# Substitutions in a Helical Minibinder Against an NTF2 Family Protein

## Target and starting design

A tyrosine in one loop of the target was touched by several side chains of the starting binder at once. Around it lay a run of aromatic residues on neighboring strands and a helix carrying a serine and a lysine. The target was a nuclear transport factor 2 family protein from Bacteroidota, possibly one domain of a longer chain.

Target sequence: MKQIFAFFCLAFALTACNNAETKTAETTTTEAAAAADVNLPYTLTEPYKDWAIGSKENVAAAMAGLKAFVDKDFTALAAATGDSIQLDFDYFQAKLSRDSAMKFFADARNMYNDLVVTMGDYVSVISADKKTEWVTLWYKQSWKDAKGVADSVNVVNDIRMENGKMVQLDEKVSHYQKKK

The binder was a 67-residue minibinder.

Starting binder sequence: NLTFKSIDEAREAFAKIREAVNSGGSSEEEREDMLIQLFAMLMYLLQNGKDDEFFEKAQDLSRKLSQ

Predicted structure:
């Protein structure tokens, strides 16, 4: 059975729960410390960045990039993309200039007919030092292939944003069970 | 070259990219064009019944070019 790789499901899955629900009793650092004292069963490979909810503006910018891809609007997609973009797909990782990324996305877009994105959810998270912001989009991608056969995948994209533009795209997909 | 019609077409493109990498001197634009082609080879092999050795070689060359 062939696996169909969804090329341009731009998005990102980081559900790191930065819900430090600060009970904000200045009287007890103990409640904040107790939350901070929760033992995690794994050690991180990089320092934790103390994530908070990021901007709705960057969510809109990331969604505009995805919509531009769906609409075959590569002028708008280029405007949503930084000078270069890191692509992290299954089996493939590359950093491309904006111009090369547009060639890549245009070629990828040509593999889909009747492409529809059904947005499931979003979040933006920003590091405490404000230097790193990621948008996560959860959505379904549906299309027809060159033979007119309908297909769909569930997509999670993690998109790193700099100056309101996409500079990194991490994409993970899961496939529905196919009929015989 | 971003949609291959046969495995032989993909192998020819791979051989040209490998030769260009071994010769050195590729521009940044040429390097990026080679990366796009290697991605297309990986997608072709996933879609059309694969040659595991070719898939691994294409991934290896893609990693080299991405460094």
């Amino acid at each position: 059975m062939k696996q169909i790789f969804a090329f341009f499901c731009l998005a990102f899955a980081l559900t790191a729960c930065n819900n430090a629900e600060t009970k904000t009793a200045e009287t007890t650092t103990t409640e904040a410390a107790a939350a901070a004292d929760v033992n995690l069963p794994y050690t991180l490979t990089e320092p934790y960045k103390d994530w908070a909810i990021g901007s709705k503006e960057n969510v809109a910018a990331a969604m505009a990039g995805l919509k531009a891809f769906v609409d075959k609007d590569f002028t708008a997609l280029a405007a949503a993309t930084g000078d270069s973009i890191q692509l992290d797909f299954d089996y493939f990782q590359a950093k491309l200039s904006r111009d090369s990324a547009m060639k890549f996305f245009a070629d990828a877009r040509n593999m889909y007919n009747d492409l529809v994105v059904t947005m499931g959810d979003y979040v933006s998270v920003i590091s405490a030092d404000k230097k790193t912001e990621w948008v996560t989009l959860w959505y379904k991608q549906s299309w027809k292939d060159a033979k007119g056969v309908a297909d769909s995948v569930n997509v999670v994209n993690d998109i790193r944003m700099e100056n309101g533009k996409m500079v990194q795209l991490d994409e993970k997909v899961s496939h529905y069970q196919k009929k015989k | 070259n971003l949609t291959f019609k046969s495995i032989d077409e993909a192998r020819e493109a791979f051989a040209k990219i490998r030769e260009a990498v071994n010769s050195g001197g590729s521009s940044e634009e040429e390097r990026e064009d080679m990366l796009i082609q290697l991605f297309a080879m990986l997608m072709y092999l996933l879609q059309n019944g694969k040659d595991d050795e070719f898939f691994e070689k294409a991934q290896d060359l893609s990693r080299k070019l991405s460094q």

The tyrosine was Y91, and its aromatic neighbors included F89, F92 and F104. In the starting complex, helix 2 of the binder supplied most of the contacts. Binder E29 and D33 paired with target K103, E32 hydrogen-bonded around S97 and S100, and L35, I36, F39, L42, M43 and L46 formed a mostly greasy face. Helix 3 added F55 and Q59 at Y91, and S66 at the backbone of Q93.

Nothing here was measured: the structures were modelled, and each verdict on binding was computed from how a structure prediction model rated the interface. Every mutant was built on the template, meaning the best design up to that point.

## 1. L35V + F55A

The L35V + F55A mutant was predicted to be a far weaker binder than the template, which stayed unchanged. Both positions were in contact with the target beforehand: L35, on helix 2, lay against A94, and F55, on helix 3, against Y91. The model gave no trustworthy placement for the mutant, so its new contacts could not be read. Both substitutions shortened a hydrophobic side chain, and F55A also removed an aromatic ring, which may have left too little to hold the site. The pair could not be separated.

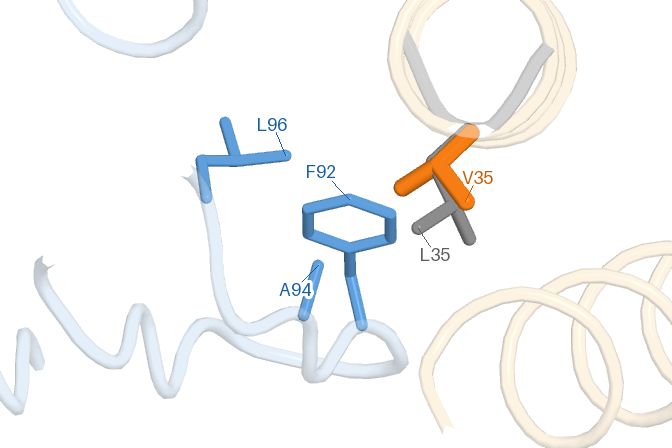
Close-up of L35V, with the old side chain gray, the new one orange, and target residues F92, A94 and L96 blue. Throughout, dashed lines are the polar contacts of just the one model drawn; the text counts only contacts that most of the models share.

## 2. N48V

The interface with the target after N48V was predicted to be plausibly as stable as before, and the template was kept. N48 sat near the end of helix 2 and had no steady contact with the target. V48 had none either. Swapping a polar side chain for a greasy one probably mattered little here because neither reached the target.

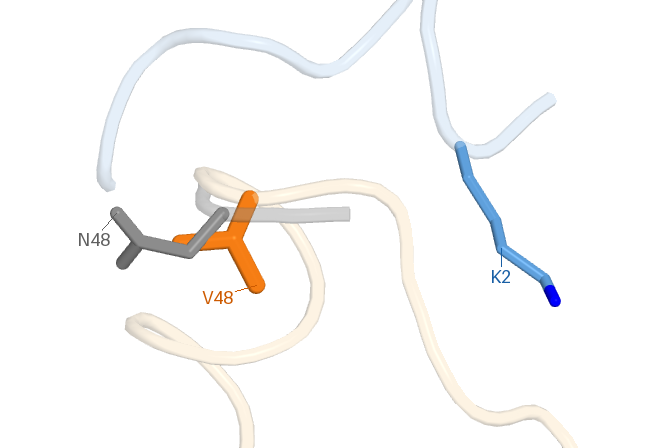
Close-up of N48V, with target residue K2 drawn.

## 3. E29Q + S66A

Given E29Q + S66A, the binder was predicted to bind the target better, and this mutant became the new template. On helix 2, E29 had formed a salt bridge with target K103; Q29 instead made a hydrogen bond to S100. On helix 3, S66 had hydrogen-bonded to the backbone of Q93, while A66 only grazed that residue. On paper the contacts looked no richer than before, so they did not explain the gain. One possibility is that a neutral, polar glutamine suited S100, with D33 still available to K103. Neither substitution was tested alone.

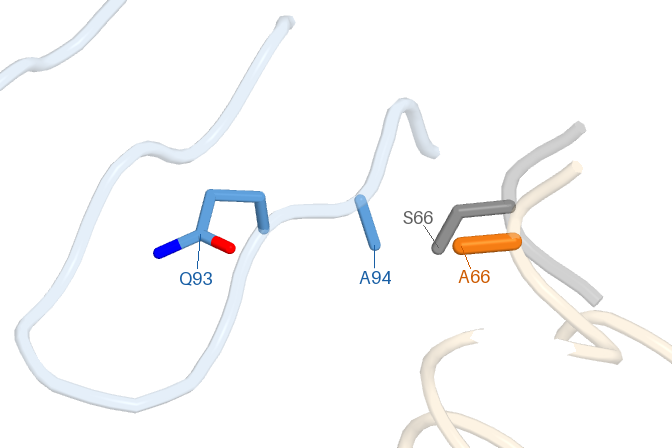
Close-up of S66A, with target residues Q93 and A94 drawn.

## 4. A58W

Binding after A58W was predicted to be stronger, and the mutant was carried forward as the template. A58, on helix 3, had made no steady contact with the target. W58 lay against both Y91 and F92. Some contacts were given up elsewhere: Q59 no longer touched Y91 or hydrogen-bonded to its backbone, and L35 moved off F92. A large aromatic side chain beside two aromatic target residues is a natural match, and that probably outweighed the losses. As a single substitution, this one could be judged on its own.

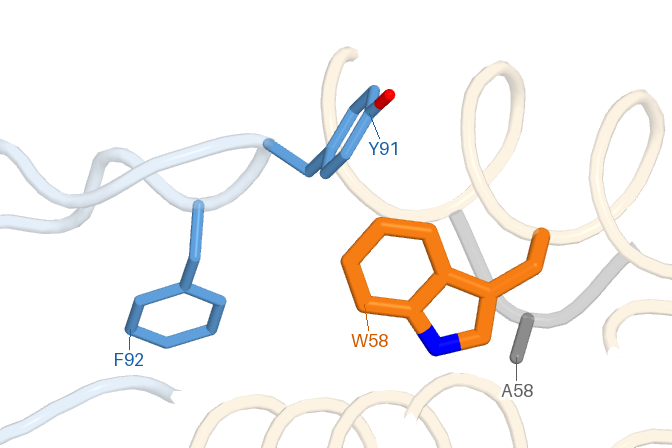
Close-up of A58W, with target residues Y91 and F92 drawn.

## 5. E32F + F39L

The E32F + F39L mutant was expected to be a much weaker binder than the template, so the template stood. Both positions were on helix 2. E32 had touched L96, S97 and S100 while hydrogen-bonding to S97, through both its side chain and its backbone, and to S100. F32 kept the touching but lost every hydrogen bond. L39 still met F89, F92 and F104, trading L10 for F8. The lost polar contacts offer a likely reason, since phenylalanine's side chain cannot hydrogen-bond as glutamate's can, but F39L may have contributed too.

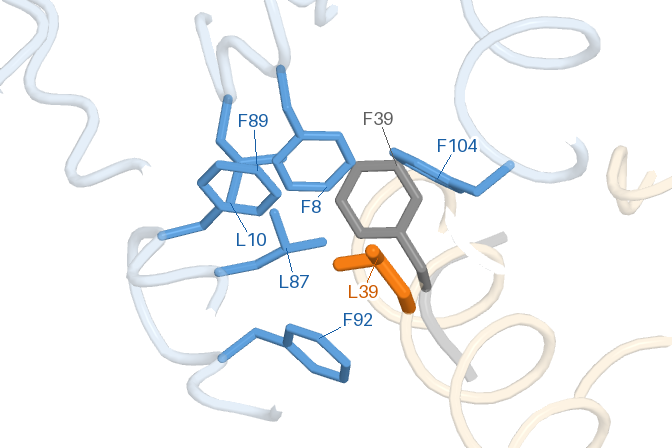
Close-up of F39L, with target residues F8, L10, L87, F89, F92 and F104 drawn.

## 6. M43Q

The interface with the target after M43Q was modelled as plausibly as stable as before, and the template did not change. M43, on helix 2, had rested against M111. Q43 made only slight contact with F7 and M111, and L2, in the binder's first loop, came away from D107. The prediction was nevertheless level, which suggests that the methionine's greasy contact had not been carrying much of the interface.

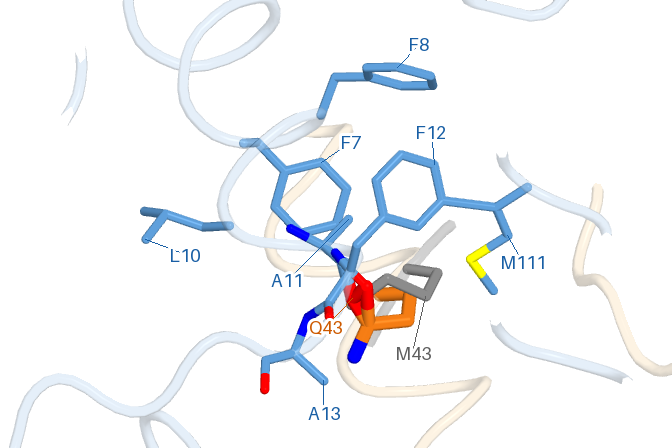
Close-up of M43Q, with target residues F7, F8, L10, A11, F12, A13 and M111 drawn.

## 7. L46P

Given L46P, the binder was predicted to bind the target far worse, and the template was retained. L46, toward the end of helix 2, had lain against F5. P46 had no steady contact with the target, and L42 lost Y91, although L35 regained F92. Proline lacks the backbone hydrogen that helices use for bonding, so it probably disturbed helix 2 as well as removing a greasy side chain.

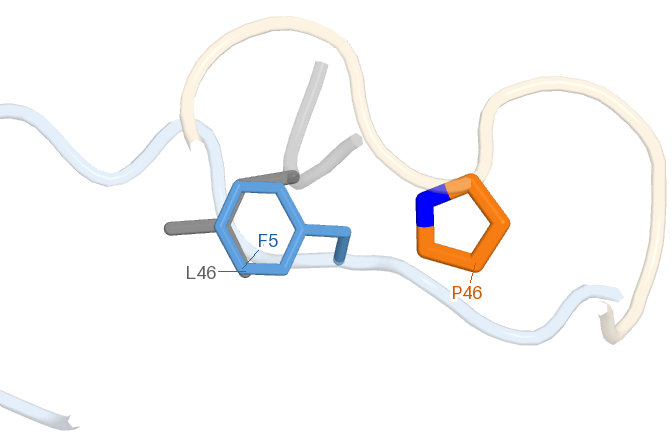
Close-up of L46P, with the old binder laid onto the new pose and target residue F5 drawn.

## 8. R31E + E32I

Binding after R31E + E32I was predicted to be far weaker, leaving the template in place. On helix 2, R31 had only brushed K95, whereas E32 held its contacts with L96, S97 and S100, including the hydrogen bonds. The mutant had no reliable modelled placement, so nothing could be said about what E31 or I32 touched. Isoleucine's side chain cannot form the hydrogen bonds that glutamate had supplied, a plausible cause of the loss. The share due to R31E remained unknown.

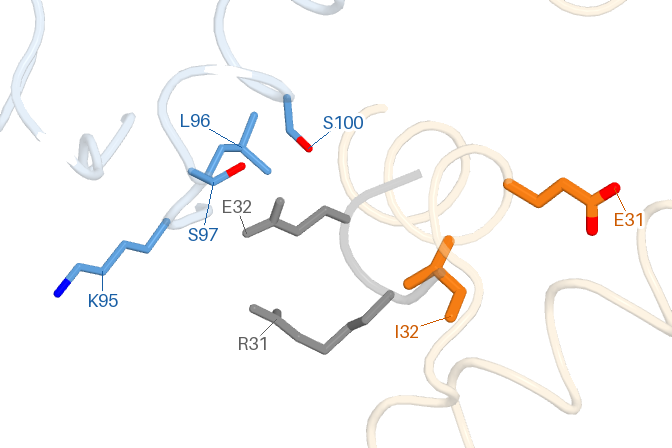
Close-up of R31E and E32I, with the variant laid onto the earlier design's pose and target residues K95, L96, S97 and S100 drawn.

## 9. Q29F + L46Y

The Q29F + L46Y mutant was predicted to be a weaker binder than the template, which was kept. Q29 had hydrogen-bonded to S100; F29 merely skimmed K103. Y46 left F5 and settled against L10 and Y91, and Q59 regained contact with Y91. The added contacts did not rescue the prediction. Loss of the polar link to S100 may have been the cost, as phenylalanine's side chain cannot replace it, but the two substitutions were not separated.

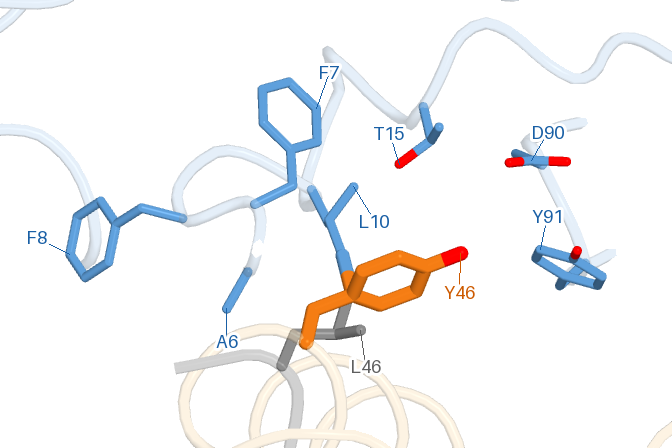
Close-up of L46Y, with target residues A6, F7, F8, L10, T15, D90 and Y91 drawn.

## 10. T3R + M43Q

The interface with the target after T3R + M43Q was predicted to be plausibly more stable, and this mutant became the template. T3, in the binder's first loop, had made no steady contact; R3 formed a salt bridge with D107. Q43 stayed against M111, as M43 had. The backbones of N1 and N110 also became hydrogen-bonded, and L35 regained F92, while L2 let go of D107. Opposite charges at R3 and D107 offer a likely reason, particularly as M43Q alone had been predicted level on the earlier template. T3R was not tried by itself, so a joint effect remained possible.

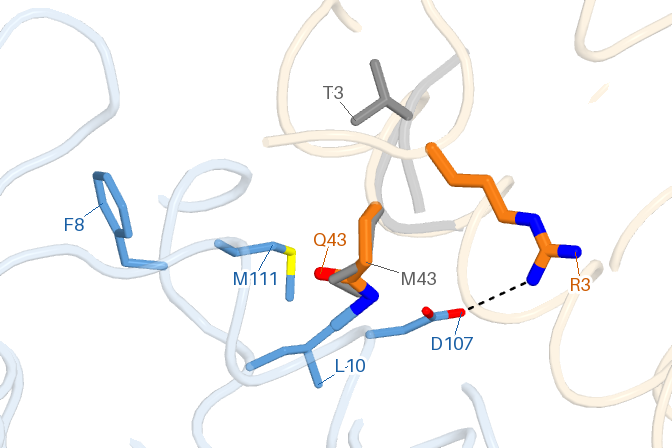
Close-up of T3R and M43Q, with target residues F8, L10, D107 and M111 drawn.

## 11. S62V

Given S62V, the binder was predicted to bind the target no differently, and the template stood. S62, on helix 3, had only brushed F92. V62 made fuller contact with it, and A66 gained contact with A94. The extra greasy contact brought no predicted benefit, and the contacts did not show why.

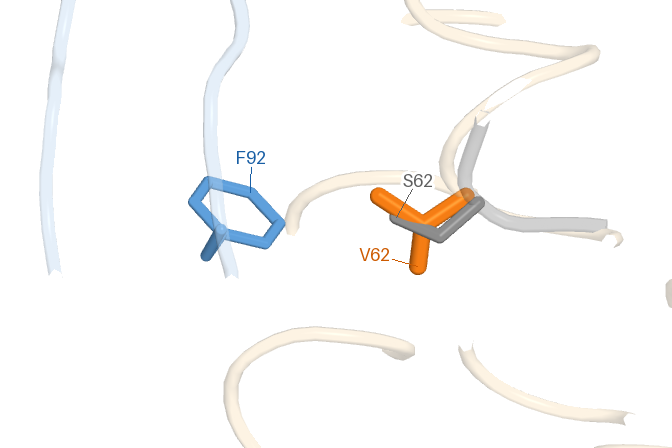
Close-up of S62V, with target residue F92 drawn.

## 12. L46P + G49K

Binding after L46P + G49K was predicted to be far weaker, and the template was kept. In this template, L46 lay against A6, while G49, in the loop after helix 2, had no steady contact. The model did not place the mutant reliably, so P46 and K49 could not be assigned contacts. Proline's poor fit within a helix again offered a plausible reason, though G49K was not isolated.

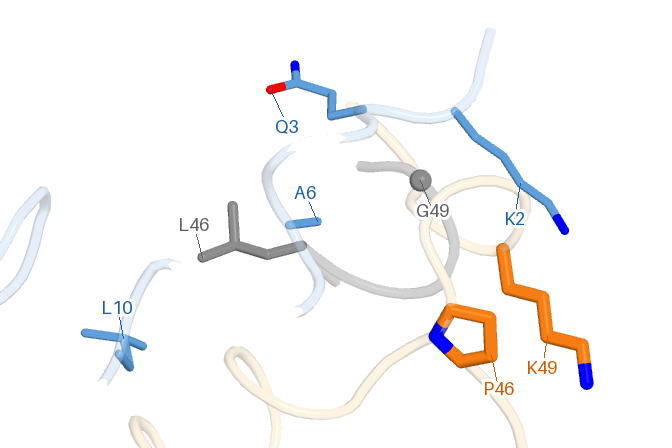
Close-up of L46P and G49K, with the variant laid onto the earlier design's pose and target residues K2, Q3, A6 and L10 drawn.

## 13. E9D + L46P

The E9D + L46P mutant was computed to be a far weaker binder than the template, which remained in use. Neither E9, on helix 1, nor D9 had a steady contact with the target. P46 gave up A6 for a faint touch on I4. The N1 backbone bond to N110 disappeared, as did L42's contact with Y91. The change from leucine to proline was the likelier cause, since E9D kept the charge and lay away from the modelled contacts.

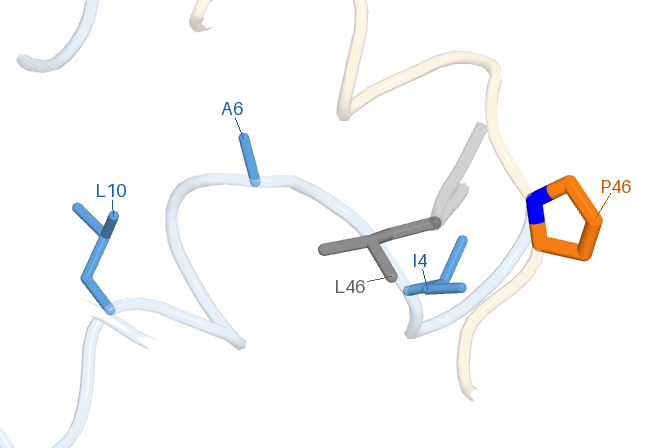
Close-up of L46P, with target residues I4, A6 and L10 drawn.

## 14. S62Q

The interface with the target after S62Q was predicted to be plausibly as stable as before, so the template was unchanged. On helix 3, Q62 lay against F92, which S62 had only skimmed, and its side chain hydrogen-bonded to the backbone of Q93. In exchange, L35 lost F92. That trade may have canceled out, with a polar contact gained and a greasy one given up.

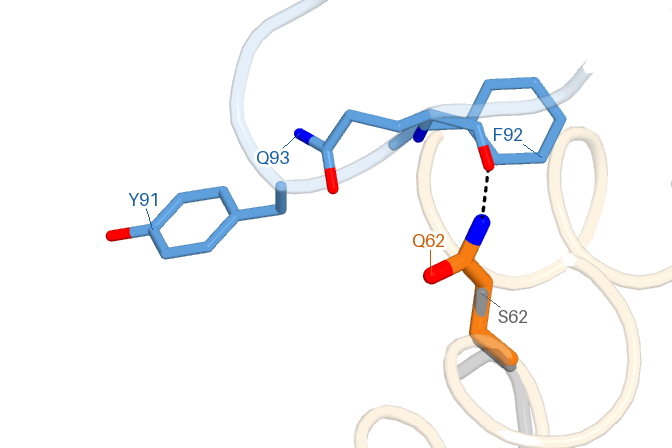
Close-up of S62Q, with target residues Y91, F92 and Q93 drawn.

## 15. I36T

Given I36T, the binder was predicted to bind the target worse, and the template was retained. I36, on helix 2, had touched S100 and F104. T36 kept F104 but lost S100, and the nearby salt bridge between D33 and K103 was also gone. Threonine is smaller and more polar than isoleucine, so it probably filled this partly aromatic spot less well.

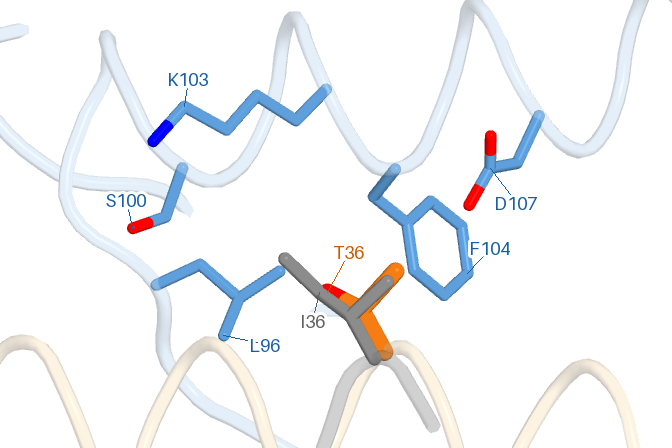
Close-up of I36T, with target residues L96, S100, K103, F104 and D107 drawn.

## 16. L46P + S62Q

Binding after L46P + S62Q was predicted to be weaker, and the template stayed. The binder shifted on the target. P46 left A6 and only grazed F12, while Q62 again met F92 and the backbone of Q93. L42 exchanged Y91 for L10, Q47 reached F12, Q43 lost M111, and the N1 backbone bond to N110 broke. Since S62Q alone had been predicted neutral on this same template, the helix-disfavoring proline was the more probable cause.

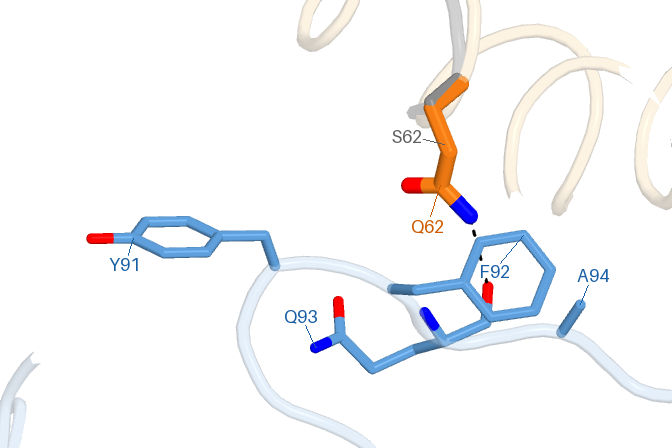
Close-up of S62Q, with target residues Y91, F92, Q93 and A94 drawn.

## 17. E32S + D33N

The E32S + D33N mutant was predicted to be a far weaker binder than the template, which was kept. On helix 2, S32 retained a hydrogen bond to S100 but lost E32's other contacts with L96 and S97. N33 only brushed K103, where D33 had formed a salt bridge. Q29 also lost its bond to S100, and I36 its contact there; gains by L2 at D107 and R31 at the K95 backbone did not compensate. Removing two negative charges near a lysine probably hurt, but the pair could not be divided.

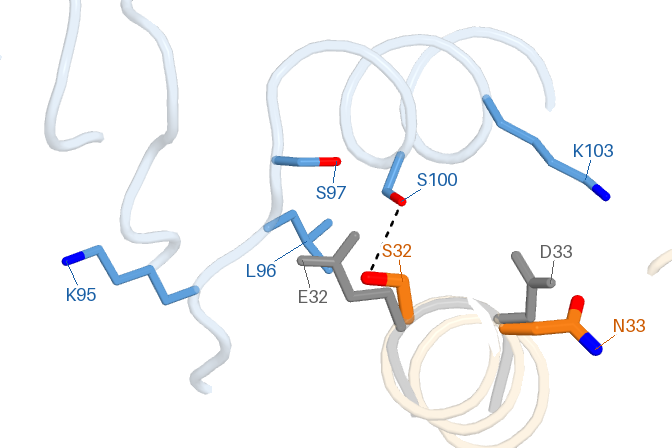
Close-up of E32S and D33N, with target residues K95, L96, S97, S100 and K103 drawn.

## 18. R3E + F39M

The interface with the target after R3E + F39M was predicted to be plausibly much less stable, and the template was not replaced. R3 had paired with D107; E3 had no steady contact. On helix 2, M39 kept F89, F92 and F104 and added F7. The N1 backbone bond to N110 was lost, as was I36's contact with F104. A negative side chain facing a negative aspartate was a likely problem, though the loss of F39's aromatic ring may also have counted.

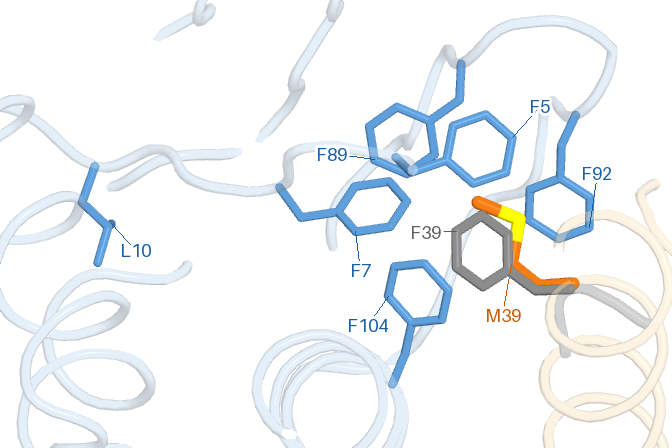
Close-up of F39M, with target residues F5, F7, L10, F89, F92 and F104 drawn.

## Final design

The best design overall was the mutant from section 10. It carried T3R, E29Q, M43Q, A58W and S66A, and was predicted to bind far better than the starting binder.

Final binder sequence: NLRFKSIDEAREAFAKIREAVNSGGSSEQEREDMLIQLFAMLQYLLQNGKDDEFFEKWQDLSRKLAQ

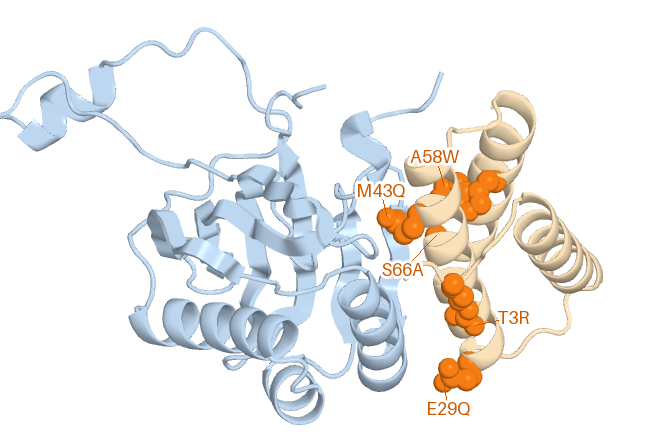
The whole final complex, with the target pale blue, the binder pale orange, and the side chains that differ from the start shown as orange spheres.

## What this target wants from a binder

The predictions favored a broad aromatic side chain on helix 3 facing Y91 and F92. W58 gave the clearest evidence, as it was tested alone. F55 also lay against Y91 and is best left aromatic, although its only replacement was paired with L35V.

On helix 2, they favored keeping E32, which served L96, S97 and S100 together. Phenylalanine, isoleucine and serine there all came with large predicted losses, but always beside a second substitution. D33 is worth keeping as a negative partner for K103, with the same caution. At position 29, glutamine reached S100 and belonged to an improved pair, whereas phenylalanine belonged to a weaker one.

The greasy face of helix 2 called for well-filled hydrophobic positions. I36 was favored over threonine in a direct test. F39 is best kept, though leucine and methionine were tried only in pairs and still reached the same aromatic patch. At L46, proline was the clearest thing to avoid: it was predicted worse alone and in every combination. Position 43 was more forgiving and accepted glutamine.

In the first loop, a positive side chain at position 3 appeared to suit D107, and a negative one is best avoided, though neither was isolated. Positions 48 and 62 tolerated the changes tried, and the fuller contacts at 62 brought no predicted gain. More contact alone was therefore a poor guide; what the predictions favored was side chains matched to their neighbors in charge, polarity and aromatic character.